The target is a type II toxin-antitoxin system HicA family toxin from Planctomycetota.

Target sequence: MKEQVSFEEVLELFESHGWKLQKIYESYRVFVKQGELPWLIPVHDKKVDAEYVKKFKEFLEDRGEIQGT

Starting Fv, numbered sequentially along each chain: VH: EVQLVESGGGLVQPGGSLRLSCAASGFTLRNYIIHWVRQAPGKGLEWVGLIRPRRGLTIYDPKFQDRATISADNSKNTAYLQMNSLRAEDTAVYYCARLNPYDPAYWGQGTLVTVSS VL: DIQMTQSPSSLSASVGDRVTITCRASRDLKNELNWYQQKPGKAPKVLIYYGFVLLEGVPSRFSGSGSGTDYTLTISSLQPEDFATYYCLQNDNYSATFGQGTKVEIK

Predicted structure:
Amino acid sequence: MKEQVSFEEVLELFESHGWKLQKIYESYRVFVKQGELPWLIPVHDKKVDAEYVKKFKEFLEDRGEIQGT
Amino acid sequence: EVQLVESGGGLVQPGGSLRLSCAASGFTLRNYIIHWVRQAPGKGLEWVGLIRPRRGLTIYDPKFQDRATISADNSKNTAYLQMNSLRAEDTAVYYCARLNPYDPAYWGQGTLVTVSS
Amino acid sequence: DIQMTQSPSSLSASVGDRVTITCRASRDLKNELNWYQQKPGKAPKVLIYYGFVLLEGVPSRFSGSGSGTDYTLTISSLQPEDFATYYCLQNDNYSATFGQGTKVEIK
């Protein structure tokens, strides 16, 4: 069973770190930030696979934007 | 200008070791996942392992787990690959690369290691 | 622990031909698959990321498709500069796995 996170939570997470929802492409929400490659986040029934949240948080940790656990 | 430059290749005898450097410029190495990849003459690309320098985390392909060490020195903006117990089949061009599905990919030019007696 | 099977291992084609290269993974990649081009004596060059997103500056004759375990690189009209070896790559925050490569040769 895959753990799910609401898209509203995902949107807030990205926006709080300076990412903007640029467009919707099929099931993907495309998040952009100047100087970065876009993040393509698949959304189904307003839910996101928690693995995408985990990966984005790991990316933020690598950049020093959040503390690791 | 983002650049990765490998160095430290050359001729090594069987049973010896290699220690390769990957000097980064144009970006802060600590903020990116750095991979080591090799390519034997006429063969495909083979992943050796990675380092996440800020976290100090290293991960290796199981075939190299017991004889490879990847490290980084953030003050020199440089990553390293150490491999021991070298054999002829370790002859390859060794690349360091900034590979992450979420970052632009950059590769160094590669450094040749030849293992022969 | 992902196995990647790329096919064909080689092909011969003429300028103008449509070329299709496939990559099959042992598990769902969630579109975390890149396509690379490598010319002799050169480092690999990324063409496509996320299975289908064309990198800026890459000619539009290159395209990627697929999802799950099956991915395809297509060159719609082969050009002289496209003779190279092509690799699929799966990578994430924990590993990277290359396909064995597809050598594209001029007929």

Every structure and binding outcome here is a computed prediction, not a measurement.

## Mutant 1

What happens with VH I33V/R54F and VL Y94R? VH Ile33 grazes target Asp62, VH Arg54 hydrogen-bonds to that residue's backbone, and VL Tyr94 hydrogen-bonds to target Glu58.

The mutant comes out far behind in the prediction, with no reliable pose. Disrupting polar contacts along this acidic helix may be responsible.

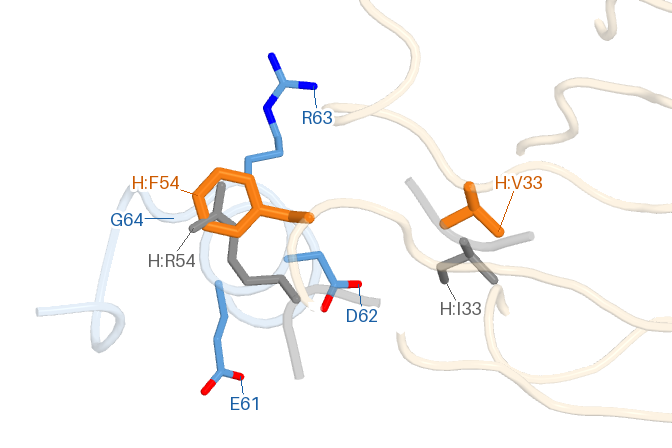
VH R54F/I33V near target Glu61 to Gly64, with old side chains gray, new ones orange and target residues blue. These views use one predicted model apiece and draw its polar contacts as dashes; the description keeps to bonds found in a majority of the models.

## Mutant 2

How does VL D28G/E32Y fare? VL Asp28 has no lasting contact, while VL Glu32 forms a salt bridge with target Lys55.

The predicted loss is large, and the binding mode is uncertain. Tyrosine cannot balance the lysine's charge, a plausible cause, though glycine could also loosen the loop.

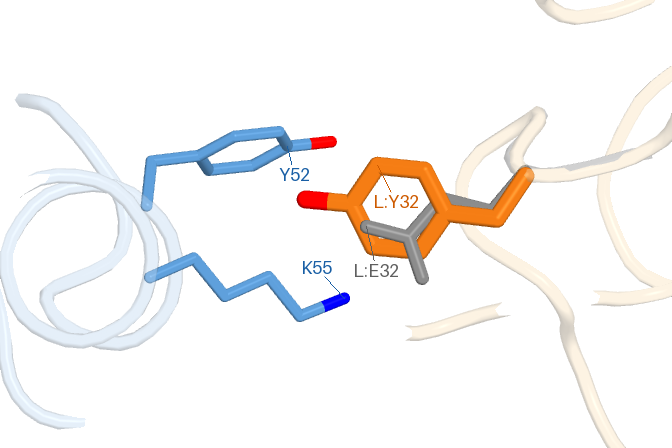
VL E32Y on the parent's pose, near target Tyr52 and Lys55.

## Mutant 3

What about VH Y32D/Y102W with VL K30R? VH Tyr32 lies against target Arg63, VH Tyr102 rests on target Trp39 and Lys55, and VL Lys30 pairs with target Asp49.

This mutant underperforms badly in silico and yields no dependable pose. Aspartate may sacrifice aromatic packing, or tryptophan may be too bulky.

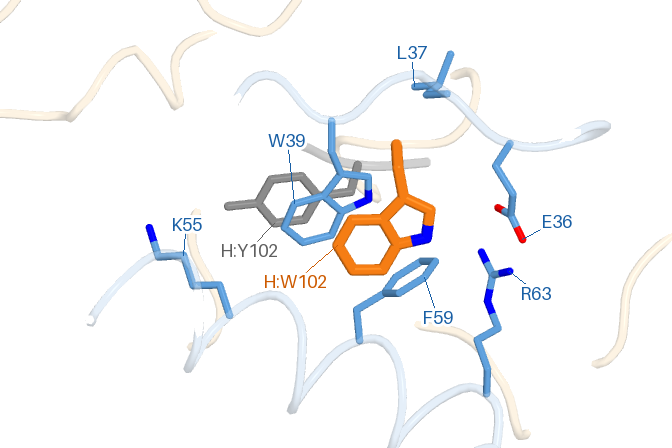
VH Y102W on the parent's pose, near target Trp39, Lys55 and Phe59.

## Mutant 4

What follows from VH R54F/R55N and VL Y94R? VH Arg54 bonds to the backbone of target Asp62, VH Arg55 pairs with target Glu61, and VL Tyr94 bonds to target Glu58.

A large predicted loss follows, without a trustworthy pose. The mutant shares VH R54F and VL Y94R with mutant 1, casting suspicion on that pair without separating them.

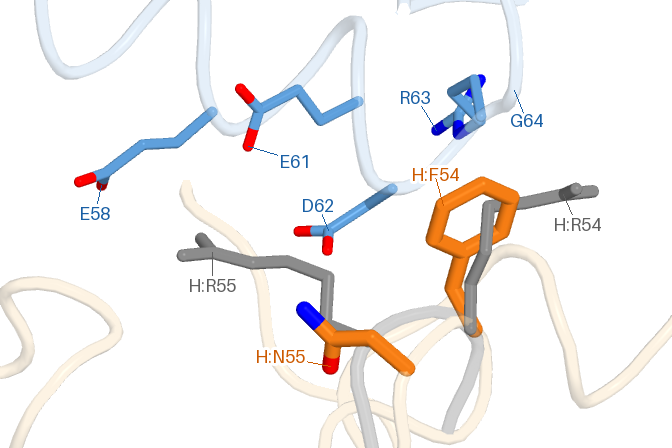
VH R54F/R55N on the parent's pose, near target Glu58, Glu61 and Asp62.

## Mutant 5

Does VH D103Q with VL Y94F help? VH Asp103 forms a salt bridge with target Arg63 but sits near the like-charged target Glu36. VL Tyr94 both contacts and hydrogen-bonds to target Glu58.

The mutant falls behind in the prediction, its placement unresolved. Losing the salt bridge and the tyrosine hydroxyl may outweigh any relief from repulsion.

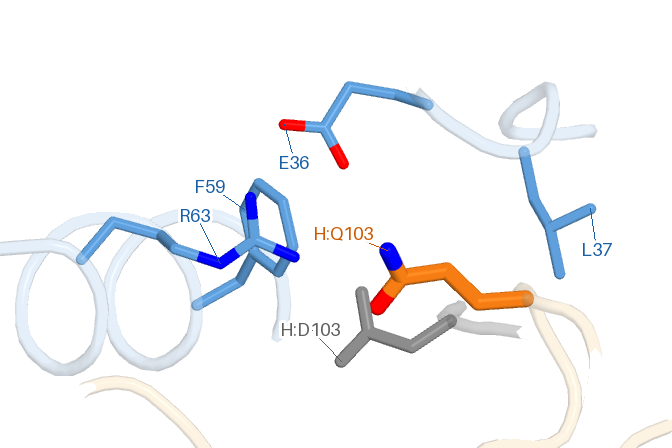
VH D103Q on the parent's pose, near target Glu36 and Arg63.

## Mutant 6

Where does VH Y102G with VL V53P lead? VH Tyr102 covers target Trp39 and Lys55, and VL Val53 only brushes target Leu40.

It leads to a steep predicted loss and no credible pose. Glycine removes a side chain and proline constrains the backbone, so either could disturb its loop.

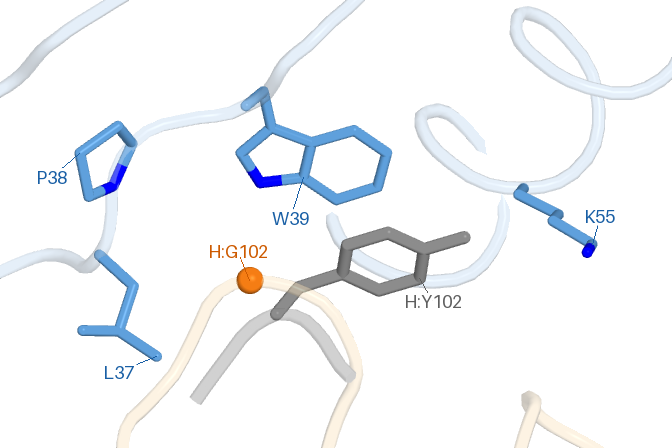
VH Y102G on the parent's pose, near target Trp39 and Lys55.

## Mutant 7

What do VH R55D and VL D28I do? VH Arg55 forms a salt bridge with target Glu61, whereas VL Asp28 has no steady partner.

The mutant trails far behind in silico, with no settled pose. Aspartate facing glutamate would turn attraction into repulsion, the likelier culprit.

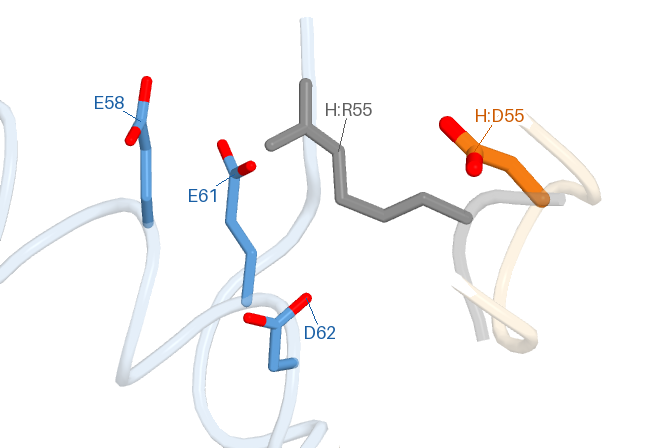
VH R55D on the parent's pose, near target Glu58, Glu61 and Asp62.

## Mutant 8

How does VH Y102N with VL N31H compare? VH Tyr102 leans on target Trp39 and Lys55, and VL Asn31 skims target Tyr28.

The mutant comes out ahead in the prediction and becomes the parent. VH Asn102 only grazes target Pro38 and Trp39, while VL His31 hydrogen-bonds to target Tyr28 and VL Lys30 gains a salt bridge with target Glu51. These new polar contacts may compensate for the lost ring.

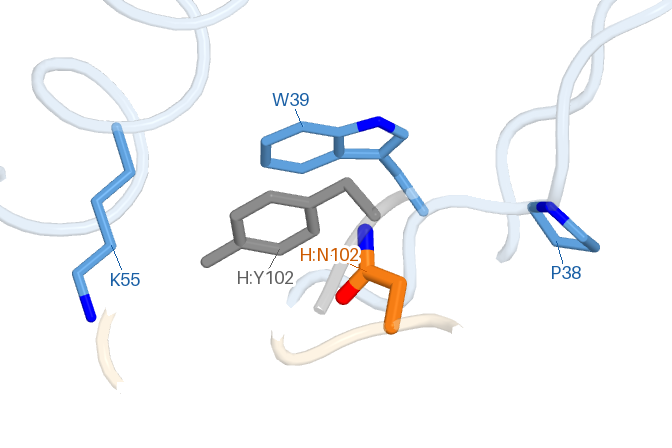
VH Y102N near target Pro38, Trp39 and Lys55.

## Mutant 9

What comes of VH N102F with VL V53F? VH Asn102 lightly touches target Pro38 and Trp39, and VL Val53 brushes target Leu40.

The result is a predicted loss. VH Phe102 meets target Trp39 and VL Phe53 meets target Pro38, but VL Phe52 loses target Tyr28. The added bulk may unsettle neighboring packing.

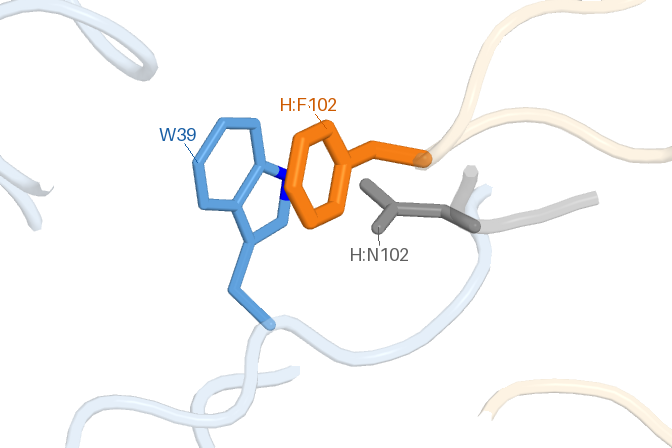
VH N102F near target Trp39, with the parent laid onto the mutant's pose.

## Mutant 10

What about VH N102W with VL Y50P? VH Asn102 makes only light contact, while VL Tyr50 rests against target Tyr28 and Leu40 and bonds to the latter's backbone.

This mutant underperforms heavily in silico. VH Trp102 reaches target Trp39 and Leu40 and makes a backbone bond with target Leu37. However, VL Pro50 holds no contact, and VL Phe52 loses target Tyr25 and Tyr28, suggesting that CDR-L2 has lost its fit.

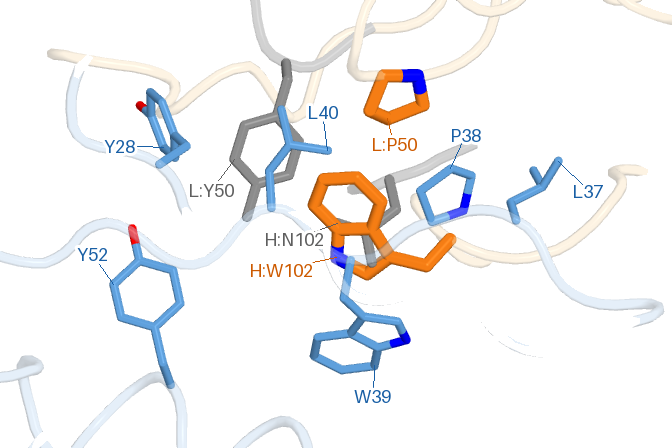
VH N102W and VL Y50P near target Tyr28, Trp39 and Leu40.

## Mutant 11

How does VH R54D with VL Y50R/D92E do? VH Arg54 and VL Tyr50 bond to the backbones of target Asp62 and Leu40, respectively. VL Asp92 grazes target Lys55.

The prediction puts it far behind, with no reliable pose. An acid beside the acidic helix and a charge against hydrophobic target Leu40 both seem poor matches.

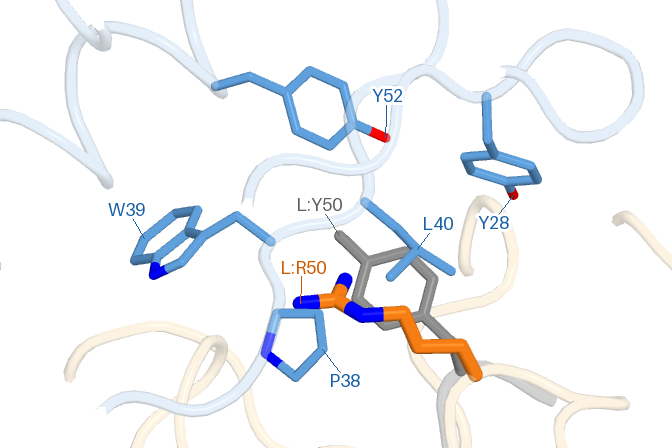
VL Y50R on the parent's pose, near target Tyr28, Trp39 and Leu40.

## Mutant 12

What changes with VH I33W and VL F52Y/V53I? VH Ile33 skims target Asp62, VL Phe52 lies against target Tyr25 and Tyr28, and VL Val53 brushes target Leu40.

The mutant outperforms the parent in silico and replaces it. VH Trp33 hydrogen-bonds to target Asp62, VL Tyr52 keeps target Tyr25, and VL Ile53 contacts target Pro38. VL His31 loses its bond to target Tyr28 but gains packing with target Tyr25. Longer side chains probably turn marginal contacts into useful ones, though no mutation is isolated.

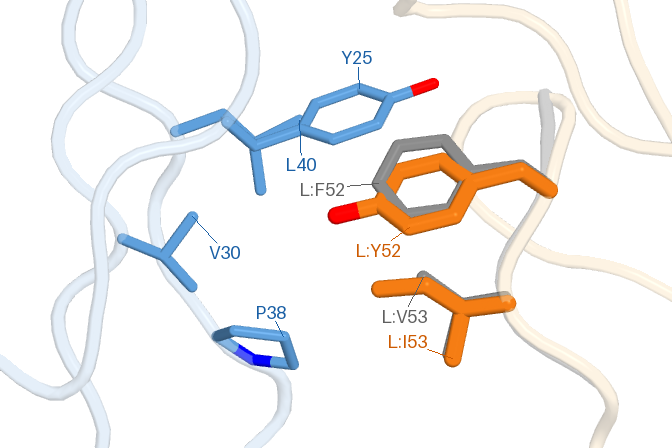
VL F52Y/V53I near target Tyr25, Pro38 and Leu40, with the parent laid onto the mutant's pose.

## Mutant 13

What is the effect of VH R55H with VL L55A? VH Arg55 now forms salt bridges with target Glu61 and Asp62 and bonds to the backbone of target Glu58. VL Leu55 has no lasting contact.

The predicted gain is large, and this becomes the parent. VH His55 lies against target Glu61 and hydrogen-bonds to it, while VH Trp33 and VH Arg52 gain contacts with target Glu58. The compact ring may give its neighbors room. VL Ala55 stays out of contact but could act indirectly.

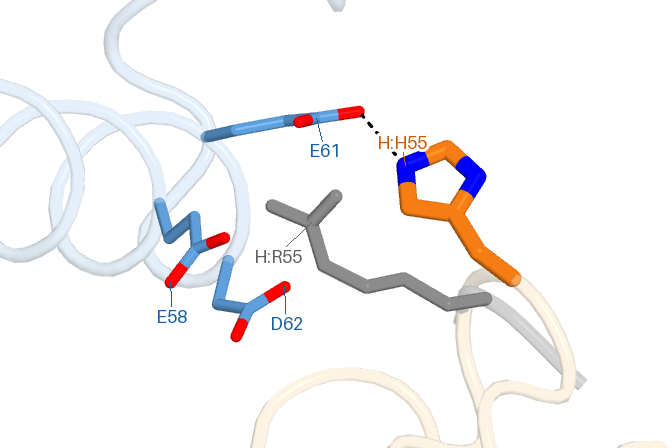
VH R55H near target Glu58, Glu61 and Asp62.

## Mutant 14

How does VH D103Y with VL H31Q/D92F fare? VH Asp103 pairs with target Arg63, VL His31 nestles against target Tyr25, Tyr28 and Leu40, and VL Asp92 grazes target Lys55.

It comes out far behind in the prediction, and the pose shifts. VH Tyr103 meets target Phe59, VL Gln31 loses target Tyr25, and VL Phe92 finds no steady partner. VH Trp33 also loses target Glu58 and Asp62. The missing salt bridge may have helped hold the orientation.

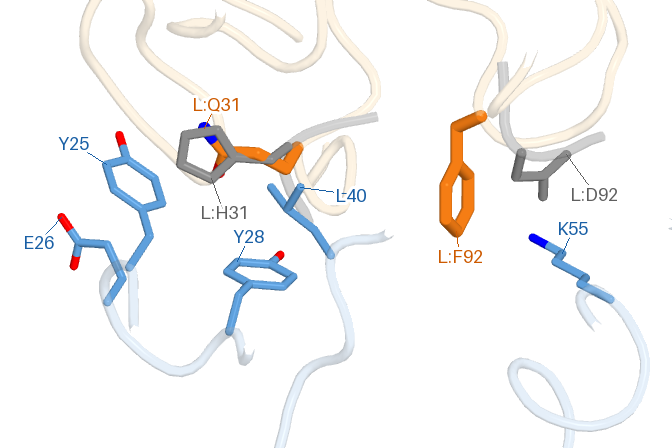
VL H31Q/D92F near target Tyr25, Tyr28, Leu40 and Lys55.

## Mutant 15

What does VL Y52A/N93V bring? VL Tyr52 now rests on target Leu40, and VL Asn93 on target Lys55.

It brings a large predicted loss. VL Ala52 merely brushes target Tyr25, VL Val93 holds no contact, and VH Trp33 leaves target Glu58. Uncovering the hydrophobic strand surface and releasing the lysine probably both contribute.

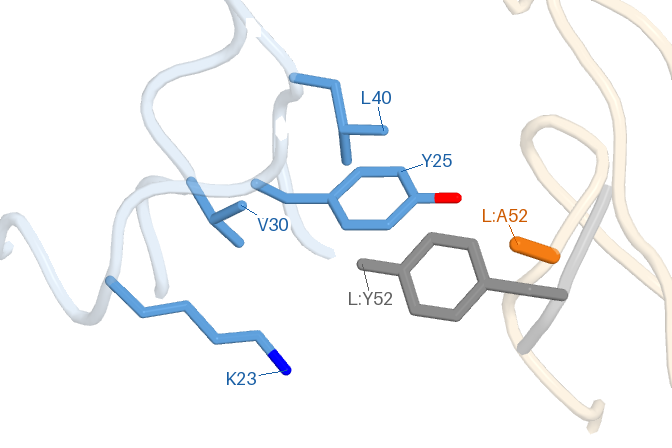
VL Y52A near target Tyr25, Val30 and Leu40.

## Mutant 16

Where does VL Y49N/Y50F land? Framework residue VL Tyr49 lies against target Leu37, while VL Tyr50 contacts target Leu40 and bonds to the backbone of target Pro38.

The mutant underperforms in silico. VL Asn49 hardly reaches target Leu37, and VL Phe50 contacts target Pro38 and Leu40 without the hydrogen bond. Reduced hydrophobic cover and the missing hydroxyl are plausible causes.

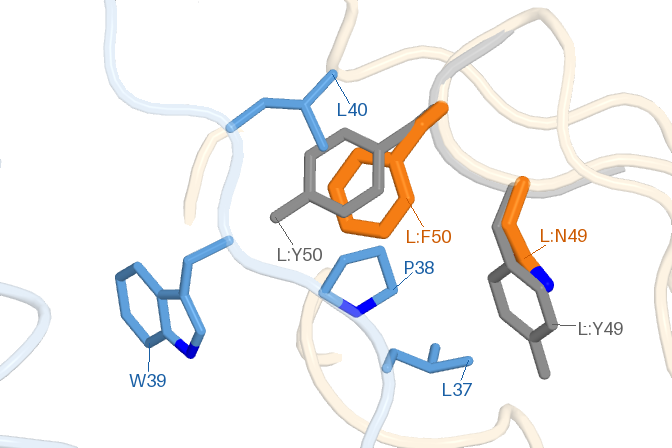
VL Y50F/Y49N near target Leu37, Pro38 and Leu40.

## The overall best

Mutant 13 is the best design, far ahead of the start in the prediction and with a confidently modelled interface. It carries VH I33W/R55H/Y102N and VL N31H/F52Y/V53I/L55A.

Final Fv: VH: EVQLVESGGGLVQPGGSLRLSCAASGFTLRNYWIHWVRQAPGKGLEWVGLIRPRHGLTIYDPKFQDRATISADNSKNTAYLQMNSLRAEDTAVYYCARLNPNDPAYWGQGTLVTVSS VL: DIQMTQSPSSLSASVGDRVTITCRASRDLKHELNWYQQKPGKAPKVLIYYGYILAEGVPSRFSGSGSGTDYTLTISSLQPEDFATYYCLQNDNYSATFGQGTKVEIK

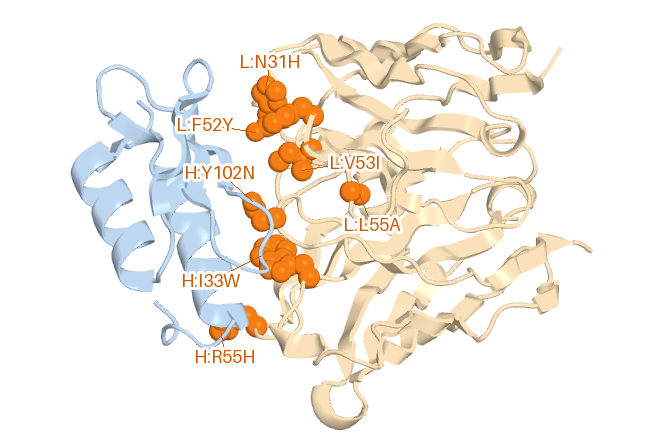
The final complex, with the target pale blue, the binder pale orange and the changed side chains as orange spheres.

## What does this target want?

Along the target's acidic helix face, Glu58, Glu61 and Asp62, the predictions favor hydrogen-bond donors and positive charge: VH Trp33, Arg52, Arg54 and His55, plus VL Tyr94. The target's basic residues favor acidic partners, VH Asp103 for Arg63 and VL Glu32 for Lys55, with VL Asn93 also against that lysine.

Target Leu37, Pro38 and Leu40 favor aromatic or hydrophobic cover from VL Tyr49, Tyr50, Tyr52 and Ile53 and VH Pro104. VL His31 extends that cover to target Tyr25 and Tyr28. At VH 102, a compact polar side chain appears to fit: in the final model, asparagine bonds to the backbone of target Pro38 and contacts target Trp39 and Phe59.

The predictions disfavor acids at VH 54 or 55, large rings or glycine at VH 102, proline in CDR-L2, and removing the contacting tyrosines or the acids that pair with target Lys55 and Arg63. Because every mutant combines mutations, these preferences for individual positions remain inferences.